# Variants of a minibinder against phosphoglycerate mutase

Target, a phosphoglycerate mutase from Pseudomonadota: MPAQKILVIRHAEKPEHHVTAGVDESGQPDSKSLTPRGWQRAGALVQFFAPGDHDPPPPLKRPKYLFAAYADPASDDDSKRPRQTIEPLAAHLGPASSIDDSCRKDELQKVIGKAMSADGTVLIAWEHKRIPPLAHLLVPEGEPVPNWPDDRFDMVWIFDWVGGAWHLTQVPQLLLAGDRAEPIV

Starting binder, 90 residues: NLELFKLFKGAMGALMRVEDEEKSEAFREEIVKRFKELGEVFDKVDDSGDEKKIERAMRLAAEFLEAIKNAKTPEEKRKAIREFMRKLLQ

Predicted complex (target, then binder):
Amino acid sequence: MPAQKILVIRHAEKPEHHVTAGVDESGQPDSKSLTPRGWQRAGALVQFFAPGDHDPPPPLKRPKYLFAAYADPASDDDSKRPRQTIEPLAAHLGPASSIDDSCRKDELQKVIGKAMSADGTVLIAWEHKRIPPLAHLLVPEGEPVPNWPDDRFDMVWIFDWVGGAWHLTQVPQLLLAGDRAEPIV
Amino acid sequence: NLELFKLFKGAMGALMRVEDEEKSEAFREEIVKRFKELGEVFDKVDDSGDEKKIERAMRLAAEFLEAIKNAKTPEEKRKAIREFMRKLLQ
């Protein structure tokens, strides 16, 4: 079966205003990596999406295919954070669910084309300014899609194929202290 | 190419709707295979930048969408899908 559920998240917490440094996988400071809070979220997402060998509660589903925006090493705008956000989850799921980071953050049509043709549930980790345009590629023309706020790292946008169209709903993560339950509006 | 993407999305949606209604397990399995092929063709054509290949793919997708819209029986829908994929994979 082709994908009938596409899950989209923003990458986890990033460095802001020189308050907290990003940290890479080797423990070295890196402004393009997740903060320690961001790594805590990435770790928490493992059991959130894939509790043990089971599906999470509906409307969530254990993802089979993982996508993250490509980080060009030569780019000042690209970051490692989308991949890093789902790397612990990918490790838990195993090599059959390795992260596809072949699409750049602006290649929205390409990543959606791959997602729609995948034969299972898809999870996409992306940059927040590109998530609303990505949603508009899926939902019917004219359906309202809110902007994704700069300060929200704690939501899941869920696209379900229902009644011959893609429909957007939201599920709060509620994984870390300070996460908000309110949908993005 | 936004127009190519819109026609590809439309074609994928049409396959999904036919799959939802299909009673034959064998043909349902065929539709699943066609989803993968369609995705691969879209990637290849879009990445090529070849104006002639893009135009042909768009024309074939538009013809398919019209044929599916006008199909009144499951057999007509199956025929439309098979013709589309045959031409697309040439």

The site on the target combined a largely hydrophobic surface (I112, M116, L137, L138), the strand tryptophans W161 and W166, the N-terminal M1 and P2, and polar helix residues including Q109, K110 and K114. The binder met it with its first two helices.

Nothing here was measured: structures and outcomes alike were computed. Each mutant was compared with the parent, meaning the best design up to that point, and every swap was made in the binder.

## 1. D20M

Versus the parent, D20M was predicted to be about as good a binder. D20, in helix 1, had only grazed the target's Q4 and W161, and methionine found no lasting partner. Elsewhere, binder M16 gained target P2 while binder M12 lost target M116. The aspartate apparently contributed little in this background, and the parent stayed.

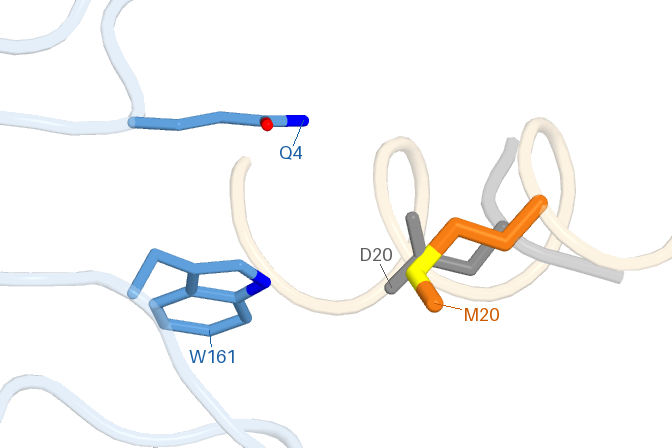
D20M near target Q4 and W161, with the old side chain in gray, the new one in orange and target residues in blue. Dashes in these pictures mark polar contacts in a single prediction; a bond that most other predictions lack is treated as absent in the text.

## 2. F5V

Under F5V, the predicted interface became far weaker. F5, in helix 1, had rested against the target's Q109, I112, M116 and L137; with valine, the complex could not be modelled reliably. Valine is also hydrophobic, but was probably too short to cover the surface that the ring had spanned. The swap was dropped.

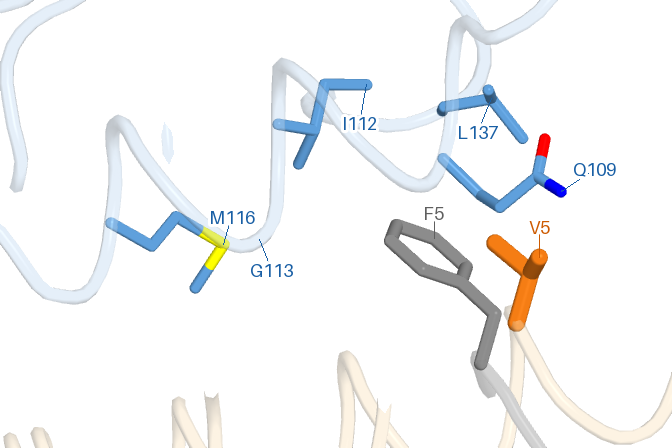
F5V with target Q109, I112, G113, M116 and L137.

## 3. M16Q

In the M16Q mutant, the modelled interaction was preserved. Glutamine lay against target W161 as methionine had, suggesting that this helix 1 position could accept a polar tip on a flexible chain of similar length. The parent was retained.

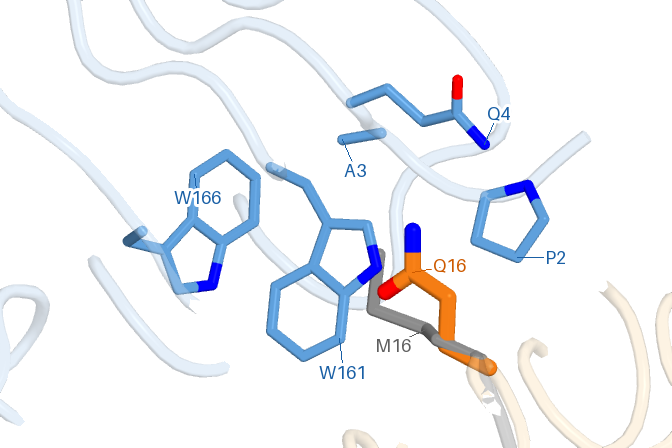
M16Q with target P2, A3, Q4, W161 and W166.

## 4. R17W

R17W was predicted to be a far weaker binder than the parent. R17, in helix 1, had leaned on the target's loop residue G164, and the mutant had no trustworthy placement on the target. A rigid indole may have fitted poorly where arginine could bend alongside the loop. Arginine stayed.

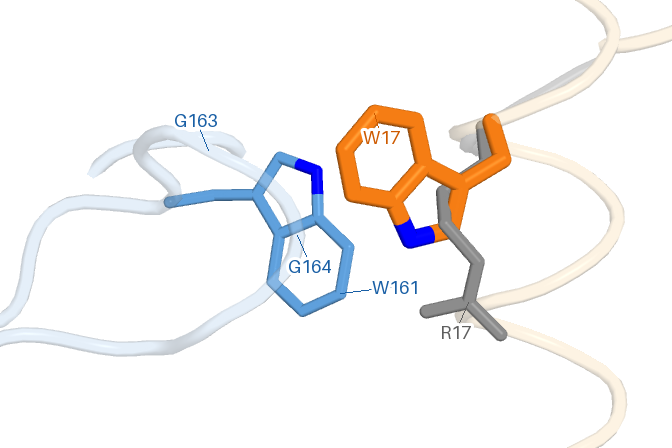
R17W with target W161, G163 and G164.

## 5. F8T

With F8T, the computed interface became weaker. F8, in helix 1, had covered the target's G113 and M116, whereas the mutant's binding geometry was uncertain. Glycine leaves a shallow space on a helix surface, which a broad ring probably filled better than threonine could. The swap was not kept.

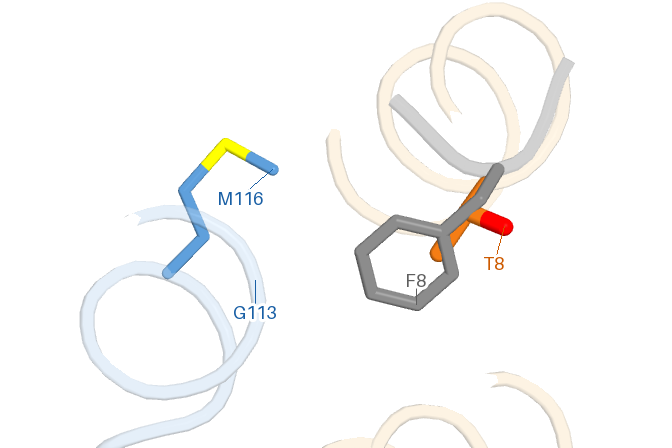
F8T with target G113 and M116.

## 6. L2D

The predicted interaction held about level in the L2D mutant. L2, at the start of helix 1, had just brushed target Q109, and aspartate formed a hydrogen bond to it. Such bonds at an interface's edge compete with water, which may explain the lack of gain. The parent was unchanged.

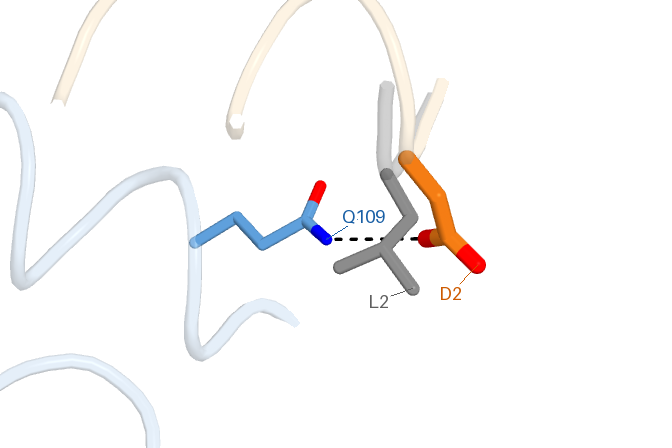
L2D beside target Q109.

## 7. K9Y

Against the parent, K9Y was expected to be the weaker binder. K9, in helix 1, had lain along the target's M116 and L138 and hydrogen-bonded to the backbone of L137 and L138. Tyrosine kept that packing and added target W166, but lost the bond to L137, and binder F5 lost target M116. The extra aromatic contact seemingly did not repay these losses, so lysine remained.

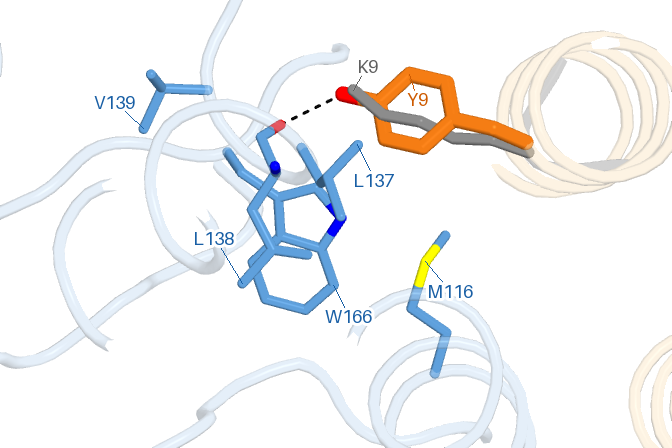
K9Y with target M116, L137, L138, V139 and W166.

## 8. F8V

Under F8V, the modelled interface weakened. Valine made no consistent contact where the ring had met target G113 and M116, and it was discarded. Read alongside F8T, this suggested that polarity was not the main problem: both replacements are short and β-branched, a shape that also suits helices poorly.

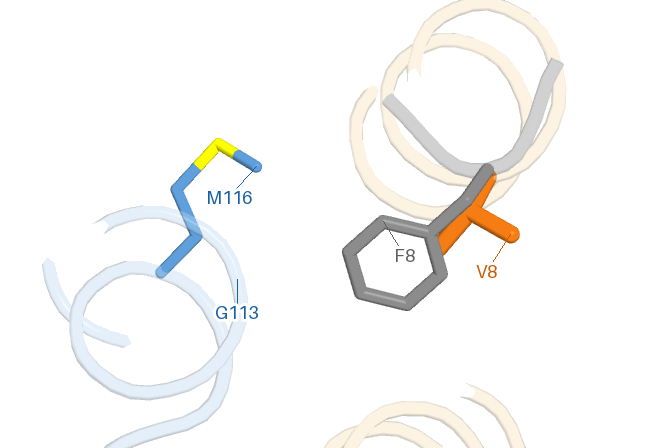
F8V with target G113 and M116.

## 9. F35L

In the F35L mutant, the predicted interaction was greatly strengthened. This helix 2 position touched target P2 both before and after, so the contact changes lay elsewhere. Binder R17 now met target W161, binder D20 hydrogen-bonded to that same tryptophan, and binder R28 reached target M1. Binder F5 and E19 lost target M116 and M1, respectively. The smaller leucine may have let both helices settle more favorably. This mutant became the parent.

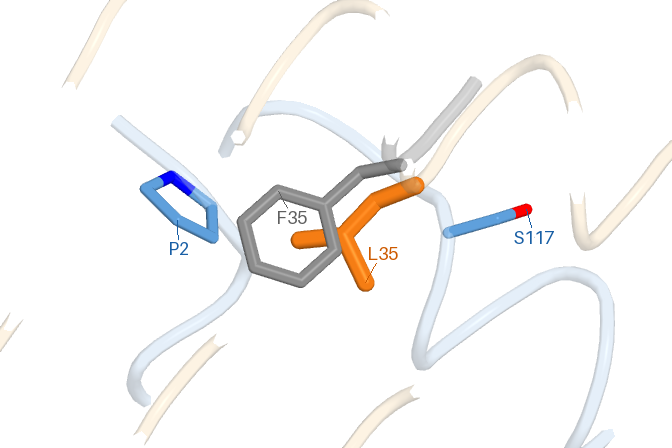
F35L with target P2 and S117.

## 10. D20W

Versus the new parent, D20W was predicted to bind more weakly. Tryptophan gave up the hydrogen bond to target W161 without finding a stable contact, and binder R17 lost target W161 and G164. D20M had been tolerated before that bond existed, so either the changed background or tryptophan's bulk could explain the difference. Aspartate stayed.

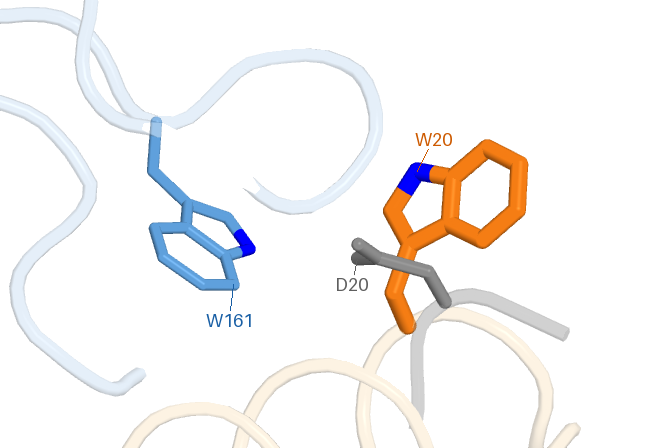
D20W beside target W161.

## 11. G13E

With G13E, the computed interface became stronger. G13, in helix 1, had scarcely reached target W161; glutamate lay against it, and binder M12 gained a contact with target S117. Glutamate's methylene groups probably filled space beside the indole, and replacing glycine may also have steadied the helix. The swap was carried forward with F35L.

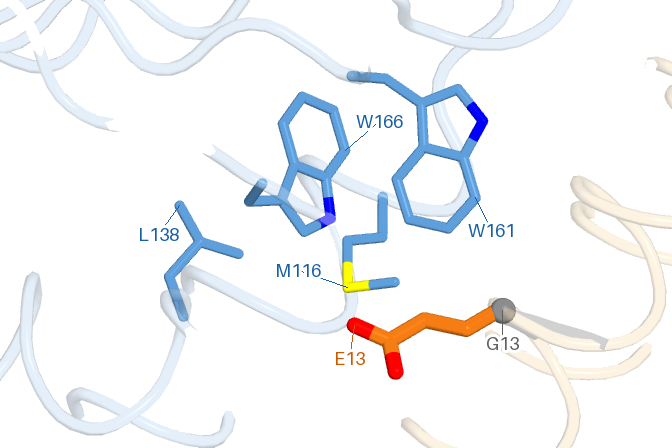
G13E with target M116, L138, W161 and W166.

## 12. L2Q

In the L2Q mutant, the modelled interaction was weakened. Leucine had skimmed target Q109 and L137, glutamine only Q109, and binder M12 lost target S117. These small changes did not clearly explain the outcome, particularly as aspartate had been tolerated here in an earlier parent. Leucine was retained.

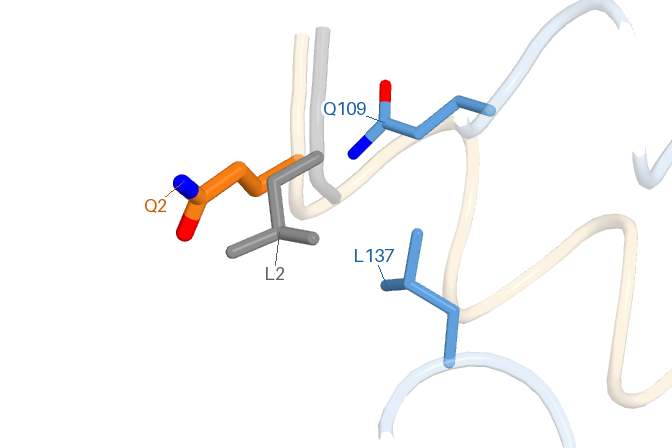
L2Q with target Q109 and L137.

## 13. L35F

L35F, which restored the starting residue, gave a far weaker predicted binder than the parent. Phenylalanine still touched target P2, but binder R28, V32 and F42 lost target M1, P2 and Q109, respectively, while binder E19 regained M1. Losses spread along helix 2 suggested that the ring altered how the whole helix sat. The reversal was dropped.

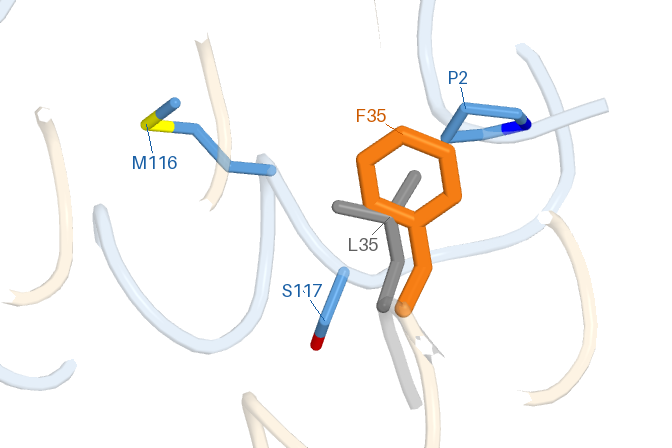
L35F with target P2, M116 and S117.

## 14. M16R

Under M16R, the predicted interface became neither clearly stronger nor weaker. Arginine kept methionine's contacts with target W161 and W166 and added hydrogen bonds to the backbone of target A3 and M116. Binder E13 gained target M116, and binder D43 formed a salt bridge with target K110, but binder M12 and R28 lost target S117 and M1. Those losses, or the cost of partly burying a charge, may have offset the gains. Methionine stayed.

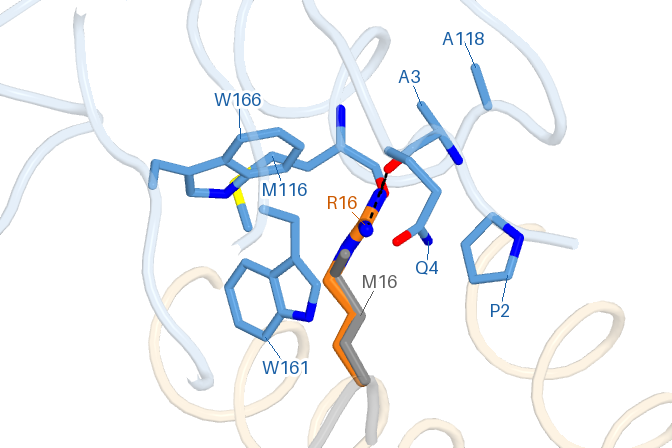
M16R with target residues including A3, M116, W161 and W166.

## 15. L35Y

In the L35Y mutant, the computed interaction was greatly weakened. Tyrosine maintained contact with target P2, but binder R28, V32 and F42 lost the same partners as with phenylalanine. Binder F8 and M16 gained target G113 and P2, apparently without compensating. Since both rings fared poorly, aromatic bulk was a likelier cause than the hydroxyl. The parent kept leucine.

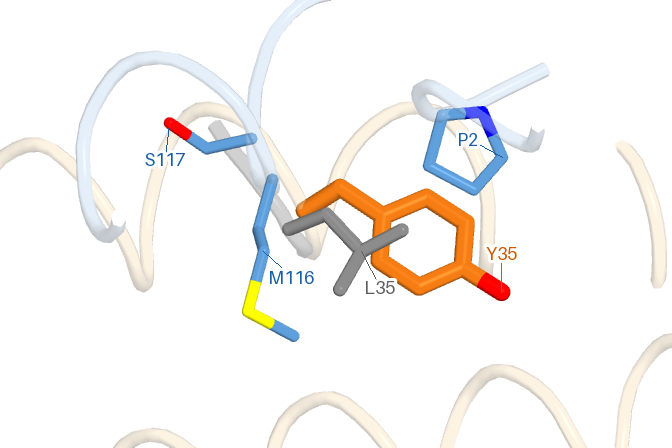
L35Y with target P2, M116 and S117.

## What the target wants from a binder

The best design carried G13E and F35L. It was predicted to bind far better than the start, and its interface was modelled with confidence.

Final sequence: NLELFKLFKGAMEALMRVEDEEKSEAFREEIVKRLKELGEVFDKVDDSGDEKKIERAMRLAAEFLEAIKNAKTPEEKRKAIREFMRKLLQ

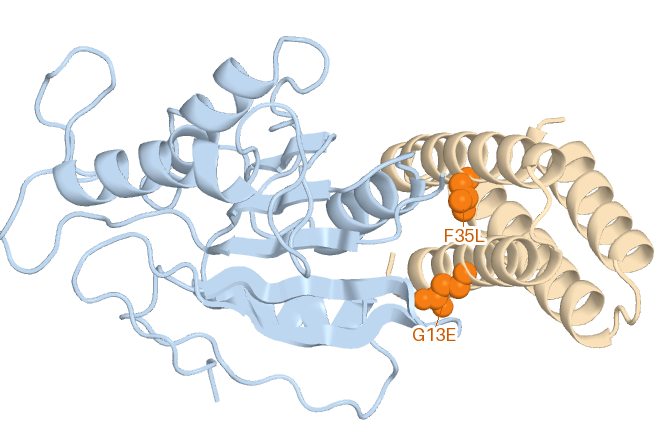
The final complex, with the target in pale blue, the binder in pale orange and the changed side chains, E13 and L35, as orange spheres.

Early in binder helix 1, the predictions favor phenylalanine at position 5 against target I112 and L137, and lysine at 9 to combine packing with backbone hydrogen bonding. They also favor phenylalanine at 8, although it was not a steady contact in the final complex. Around target W161, they favor glutamate over glycine at binder position 13, a long flexible chain at 16 (methionine, glutamine or arginine), arginine at 17 and a hydrogen-bonding aspartate at 20.

In helix 2, they strongly favor leucine at 35 beside target P2. Binder R28 and V32 also met the target's N-terminus, and binder D43 and D47 paired with target K114 and K110, though these positions were never varied.

The predictions argue against short β-branched residues at binder positions 5 and 8, glutamine at 2, tyrosine at 9, tryptophan at 17 or 20, and aromatic rings at 35.